The starting design was a 115-residue nanobody set against the DNA mismatch endonuclease Vsr from Actinomycetes. Every complex described here was modelled, and every binding outcome was predicted from those models rather than measured.

Target sequence: MQGNRGRDTRPEIAVRSALHRAGLRYRVNFRPLTELRRTADIVFTKAKVAVFIDGCFWHGCPEHHRASHVNASYWKEKIATNKARDADTERRLQVAGWTVIRAWEHEAPDAVADRVIATVRIQM

Starting nanobody: QLQLVESGGGLVQAGGSMRLSCAASRNVDYYFSGWHRQAPGKQRELVAKIVDEYPNYADSVKGRFTISRDNTKNTVYLQMNSLKVEDTAVYYCAAIGEGGSPAYWGQGTQVTVSS

The two are predicted to dock like this:
């Protein structure tokens, strides 16, 4: 069982819609650094802002995380691996001058969009 | 409400140095700390930032300016060395806290570099 974060999940779409209404232009599912094989959900290449919208199951959301009874050891290790990879991705982006925004998919889309807008505009 | 107050600006000769300070009115964990400048008739431009622990600089100031943060004093600094006349501007500090919104701006401090 894997939390599927499709390219056009409803929370992600709502955030992008708000960003579009604010007049911002961005790339979706884009790779900020050529040397790093990771895509971000929303990318502002000029402002160097990368946004990740995380599914609650696979990234260990404290509010909505669902542990499997049958194979709890496997799922715990999988979530720990995802968290370590996420931290490494953030560090490498930040060293390269990128600003990283992480949000849970359960967060209110308008609140997430406000964070993104503020971050992009302060750097443009 | 969070307030940012710049200090340390003034008049300096070209080639000189100056240190700006940006004090926060309360203890805040910053997601973003930065310095912008605006010369008369020009657009405001970002010259230095810290995102988390990583500083970055505009090309025009790289190697001459250093941004730093003292969390015990809730203060962000901009050390400006080898100043040029074109560095003359009002300098604004800016920040975004851990919540990611809103952005906060200082009132600005004038830096004037004379030839």
């Amino acid at each position: 069982m894997q939390g599927n974060r499709g390219r056009d999940t409803r929370p992600e779409i709502a955030v992008r819609s708000a960003l579009h209404r604010a007049g911002l232009r961005y790339r979706v599912n884009f790779r900020p650094l050529t040397e790093l094989r990771r895509t971000a959900d929303i990318v502002f290449t000029k402002a160097k802002v990368a946004v990740f919208i995380d599914g609650c199951f696979w990234h260990g959301c404290p509010e909505h995380h669902r542990a499997s009874h049958v194979n709890a050891s496997y799922w715990k290790e999988k979530i720990a691996t995802n968290k370590a990879r996420d931290a490494d991705t953030e560090r490498r982006l930040q060293v390269a001058g990128w600003t990283v925004i992480r949000a849970w998919e359960h967060e209110a889309p308008d609140a997430v969009a406000d964070r993104v807008i503020a971050t992009v505009r302060i750097q443009m | 409400q969070l307030q940012l107050v710049e200090s340390g600006g003034g008049l300096v000769q070209a080639g000189g140095s100056m240190r700006l300070s940006c004090a926060a009115s309360r203890n805040v964990d910053y997601y973003f700390s930065g310095w912008h400048r605006q010369a008369p008739g020009k657009q405001r431009e970002l010259v230095a930032k810290i995102v988390d622990e990583y500083p970055n600089y505009a090309d025009s100031v790289k190697g001459r300016f250093t941004i730093s943060r003292d969390n015990t004093k809730n203060t962000v600094y901009l050390q400006m060395n080898s100043l040029k006349v074109e560095d003359t501007a009002v300098y604004y500090c800016a920040a975004i806290g851990e919540g990611g919104s809103p952005a906060y701006w200082g009132q600005g401090t004038q830096v004037t570099v004379s030839s």

Residues are numbered sequentially along each chain, not by an antibody scheme. The binder's F32, H36, A94, I96 and W105 gathered around target I122, with H36 also hydrogen-bonding to its backbone. Binder F32, L46 and K49 met the neighbouring Q123, while CDR2 lay across target Q94, V95, G97 and T99. Each candidate was compared with the reference, the best design so far, beginning with this one.

## Candidate 1: Y31→W

Y31 in CDR1 rested against target T99 and T119. With tryptophan there, predicted affinity fell sharply. The model gave no reliable pose, so it could only be inferred that the larger ring fitted poorly in these surroundings.

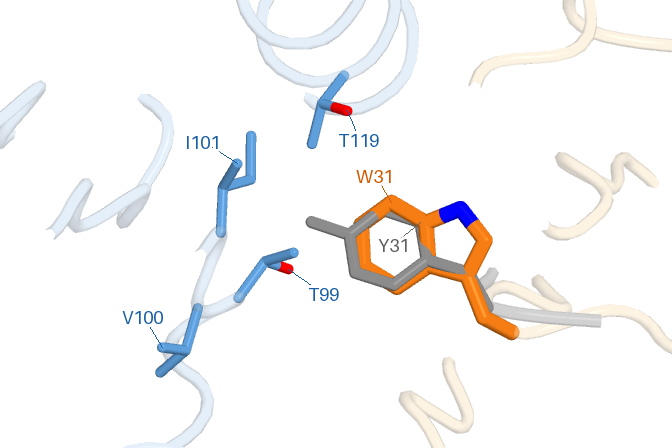
Y31→W beside target T99, V100, I101 and T119, with the old side chain gray, the new one orange and target residues blue. The close-ups each come from a single predicted structure, whose polar contacts are dashed; the description keeps to bonds found in a majority of the models.

## Candidate 2: Y54→Q

Glutamine replaced the CDR2 tyrosine that covered target Q94 and V95. Predicted affinity dropped steeply, and the binder's placement became uncertain. A flexible amide probably could not supply the ring's broad packing surface.

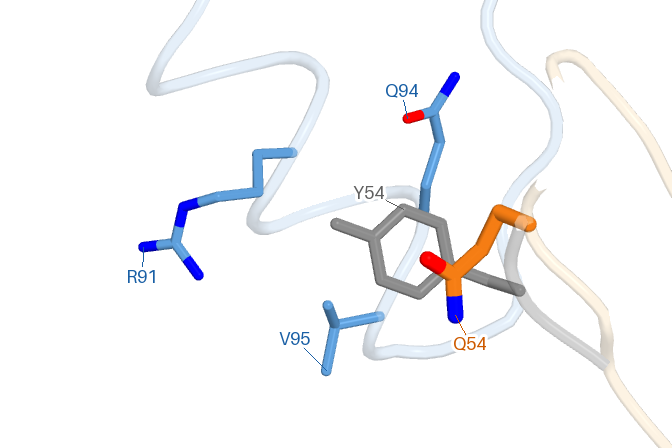
Y54→Q with target R91, Q94 and V95.

## Candidate 3: F32→L/D52→L/G100→Y

Binder F32 contacted target I122 and Q123, whereas D52 only grazed target Q94, and G100 brushed target R115 and A118. Together the mutations brought a large fall in predicted affinity. No dependable pose emerged. Losing the ring at 32 may have mattered, but its effect was not isolated.

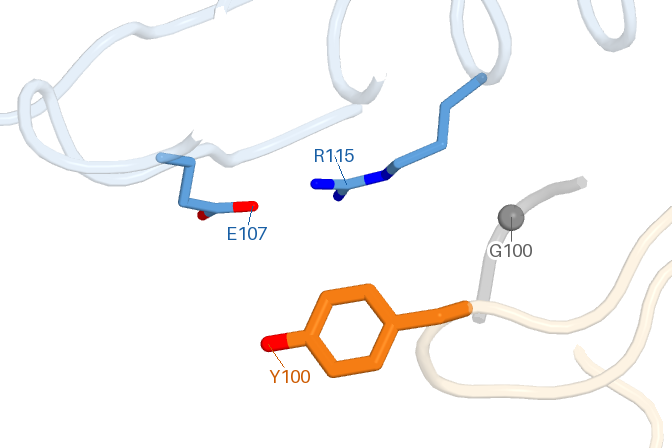
G100→Y overlaid on the reference pose, near target E107 and R115.

## Candidate 4: K49→L

K49 in CDR2 hydrogen-bonded to target Q123 and the backbone of target G97. Leucine left predicted affinity far lower and the pose unresolved. Its hydrocarbon side chain can make neither bond, which likely explained the loss.

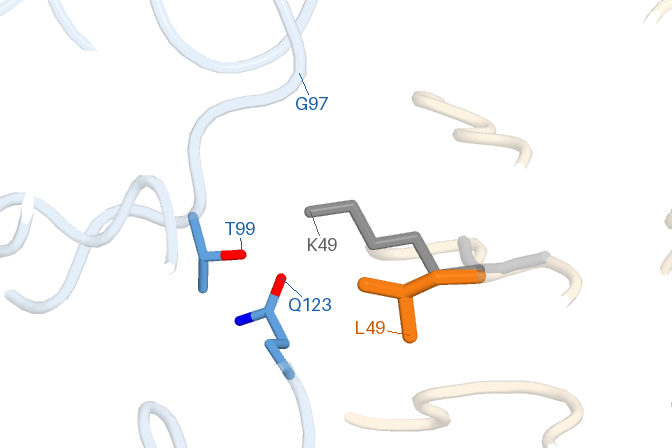
K49→L overlaid on the reference pose, with target G97, T99 and Q123.

## Candidate 5: F32→Q

This mutation put a polar amide where the CDR1 phenylalanine met target I122 and Q123. Predicted affinity fell a long way. Although new contacts could not be assigned, glutamine was plausibly a poor cover for the hydrophobic isoleucine.

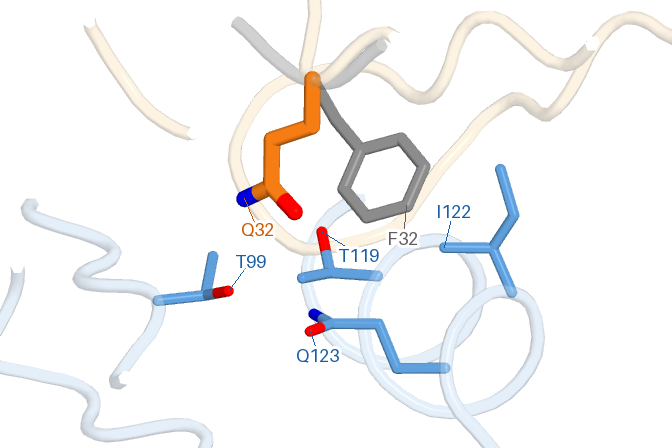
F32→Q overlaid on the reference pose, with target T99, T119, I122 and Q123.

## Candidate 6: F32→Y

Tyrosine kept the ring that touched target I122 and Q123 and added a hydroxyl. Predicted affinity fell, though less than with glutamine. The pose was uncertain, but the hydroxyl may have lacked a partner to repay the cost of shedding water.

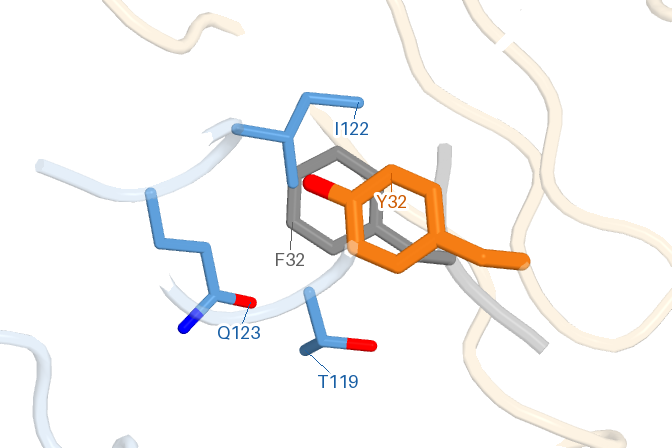
F32→Y beside target T119, I122 and Q123.

## Candidate 7: D52→E/Y54→D/G99→A

Binder Y54 lay on target Q94 and V95, while D52 and G99 made glancing contact with target Q94 and R115, respectively. A steep drop in predicted affinity followed, with no trustworthy pose. Removing the tyrosine was a likely contributor, given candidate 2, though the other mutations could have shared the blame.

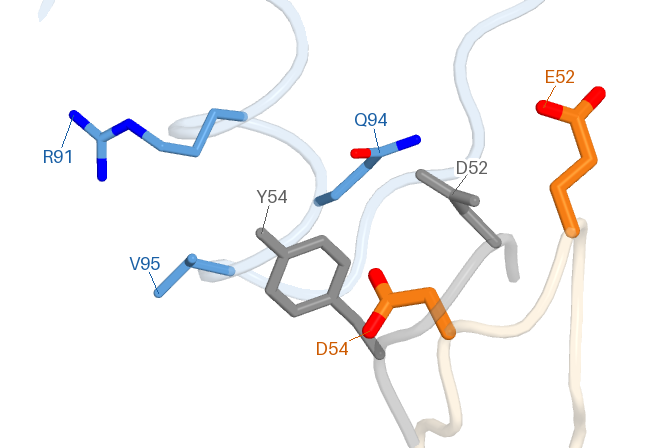
Y54→D and D52→E with target R91, Q94 and V95.

## Candidate 8: Y54→T

Small, branched threonine took the place of the ring over target Q94 and V95. Predicted affinity fell heavily, and the model could not settle the binder's position. Threonine was probably too short to span that stretch of helix.

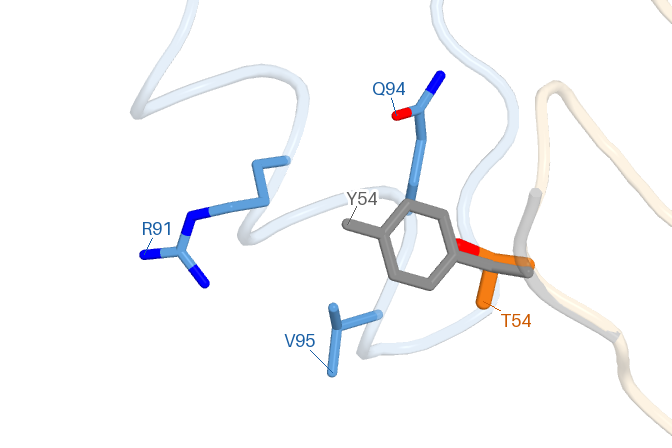
Y54→T overlaid on the reference pose, with target R91, Q94 and V95.

## Candidate 9: G100→P

G100 in CDR3 only skimmed target R115 and A118. Proline sent predicted affinity far below that of the reference. No clear pose showed why, but proline restricts the backbone and may have prevented a loop shape that glycine allowed.

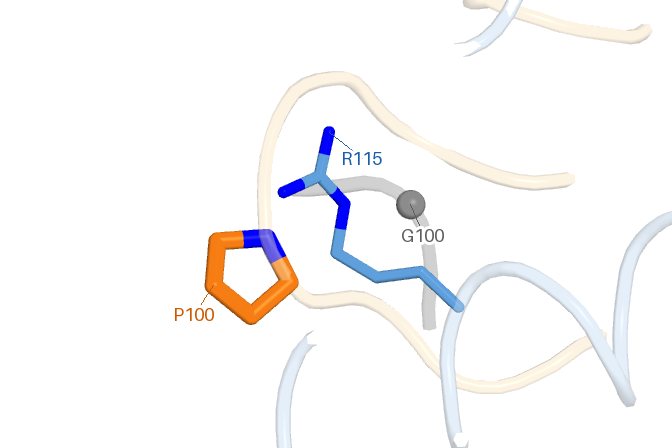
G100→P overlaid on the reference pose, near target R115.

## Candidate 10: Y31→S/N56→Q/G99→W

Binder Y31 met target T99 and T119, N56 rested on target G97, and G99 lightly touched target R115. The combination cut predicted affinity severely and left the pose in doubt. Lost packing at 31 or crowding at 56 or 99 could each have contributed.

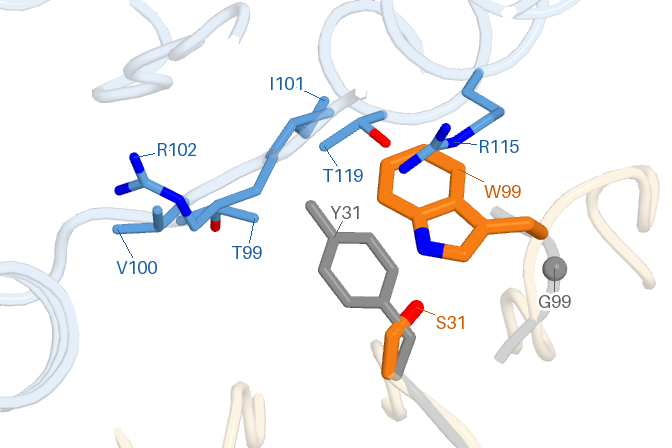
G99→W and Y31→S overlaid on the reference pose, with target T99, V100, I101, R102, R115 and T119.

## Candidate 11: I96→L

I96 in CDR3, which sat against target A118 and I122, was exchanged for its isomer. Predicted affinity fell markedly, and no reliable contacts could be read. Because size and hydrophobicity hardly changed, the position of the side-chain branch seemed to matter.

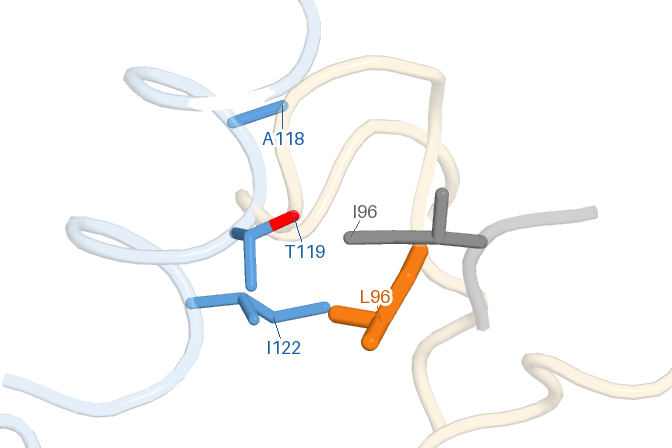
I96→L overlaid on the reference pose, with target A118, T119 and I122.

## Candidate 12: D52→H

Histidine replaced the CDR2 aspartate that brushed target Q94. Predicted affinity held about level, and the mutation was not kept. H52 made only faint contact with target E90 and Q94, suggesting a peripheral position where negative charge was dispensable.

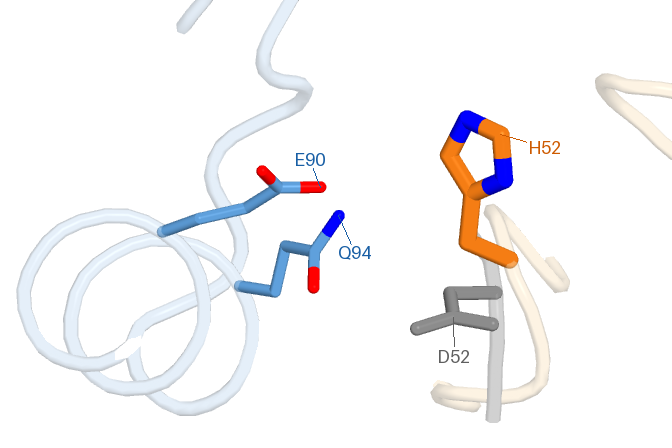
D52→H near target E90 and Q94.

## Candidate 13: Y54→E

Glutamate brought a negative charge to the position that covered target Q94 and V95. The fall in predicted affinity was large, and the pose was undetermined. Any attraction to nearby target R91 apparently failed to compensate for the missing ring.

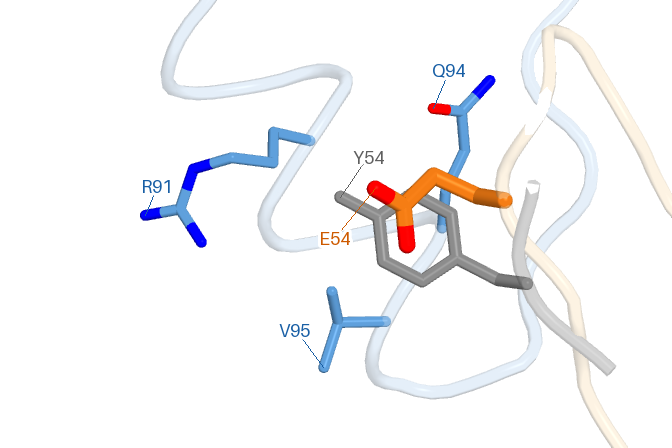
Y54→E with target R91, Q94 and V95.

## Candidate 14: F32→W

The phenyl ring against target I122 and Q123 was enlarged to an indole. Predicted affinity rose, and this candidate replaced the starting design as the reference.

W32 kept both packing contacts and added a hydrogen bond to target Q123. Binder K49 now packed against Q123 too, while binder Y31 gained a hydrogen bond to target T119 and lost its packing on target T99. Tryptophan probably suited the site by combining a wide hydrophobic face with a well-placed hydrogen-bond donor. Glutamine lacked that face, and tyrosine carried its donor elsewhere.

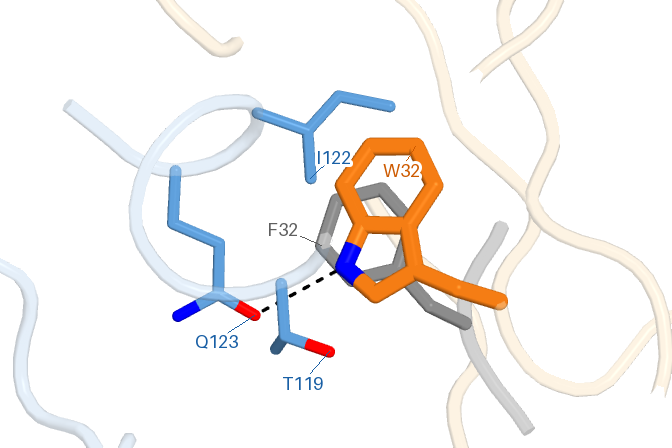
F32→W beside target T119, I122 and Q123.

## Candidate 15: D52→T/G97→L/P102→E

Binder D52 grazed target Q94, and the binder's G97 and P102, both in CDR3, had no consistent target contact. The three mutations raised predicted affinity and joined W32 in the reference.

T52 still only brushed target Q94, and L97 and E102 found no lasting partners on the target. Elsewhere, binder S101 gained packing on target D114, while binder Y31 lost its hydrogen bond and packing with target T119. A shift in CDR3 was possible, but the contacts did not clearly explain the gain, and no single mutation could be credited.

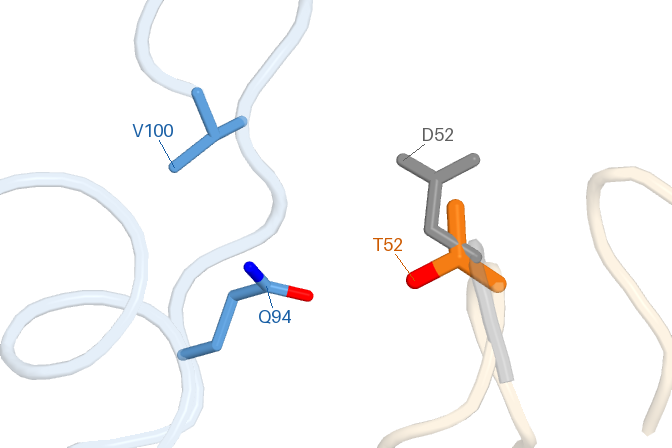
D52→T with target Q94 and V100.

## Candidate 16: Y31→W

In the updated reference, binder Y31 made only light contact with target T99, V100, I101 and T119. With tryptophan, predicted affinity rose, and the mutation was kept.

W31 packed against target T99, I101 and T119, apparently filling space that tyrosine had left open. The same mutation had been strongly unfavorable in candidate 1. The intervening mutations may have repositioned CDR1 enough to admit the larger ring, though which of them mattered was not established.

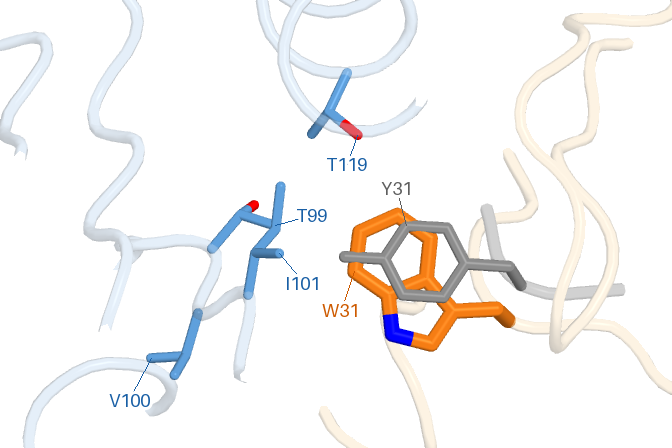
Y31→W beside target T99, V100, I101 and T119.

## The resulting design

Candidate 16, carrying Y31→W/F32→W/D52→T/G97→L/P102→E, ranked highest, with predicted affinity far above the start and a moderately confident modelled interface.

Final nanobody: QLQLVESGGGLVQAGGSMRLSCAASRNVDYWWSGWHRQAPGKQRELVAKIVTEYPNYADSVKGRFTISRDNTKNTVYLQMNSLKVEDTAVYYCAAILEGGSEAYWGQGTQVTVSS

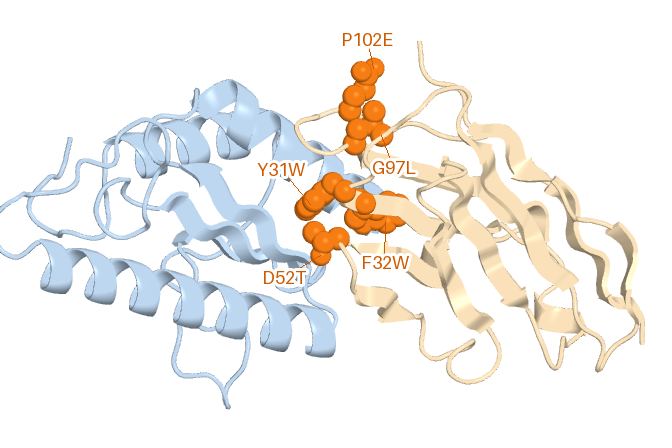
The final complex, with the target pale blue, the binder pale orange and side chains that differ from the start as orange spheres.

In this model, binder K49 hydrogen-bonded to target T99 and Q123, and binder T52 to target Q94. Binder Y54 covered target R91, Q94 and V95, and binder S101 met target D114 and R115.

The predictions favored a closely fitted, largely hydrophobic enclosure for target I122, with hydrogen-bond partners for the adjacent Q123. On the binder, that meant tryptophan at 32, isoleucine at 96 and lysine at 49, supported by the unvaried H36, L46, A94 and W105. They also favored broad aromatic surfaces nearby: tyrosine at 54, and tryptophan at 31 once the other retained mutations were present. Position 52 was more permissive. The changes to avoid were small polar or acidic residues at 54, glutamine or tyrosine at 32, leucine at 49 or 96, and proline at 100.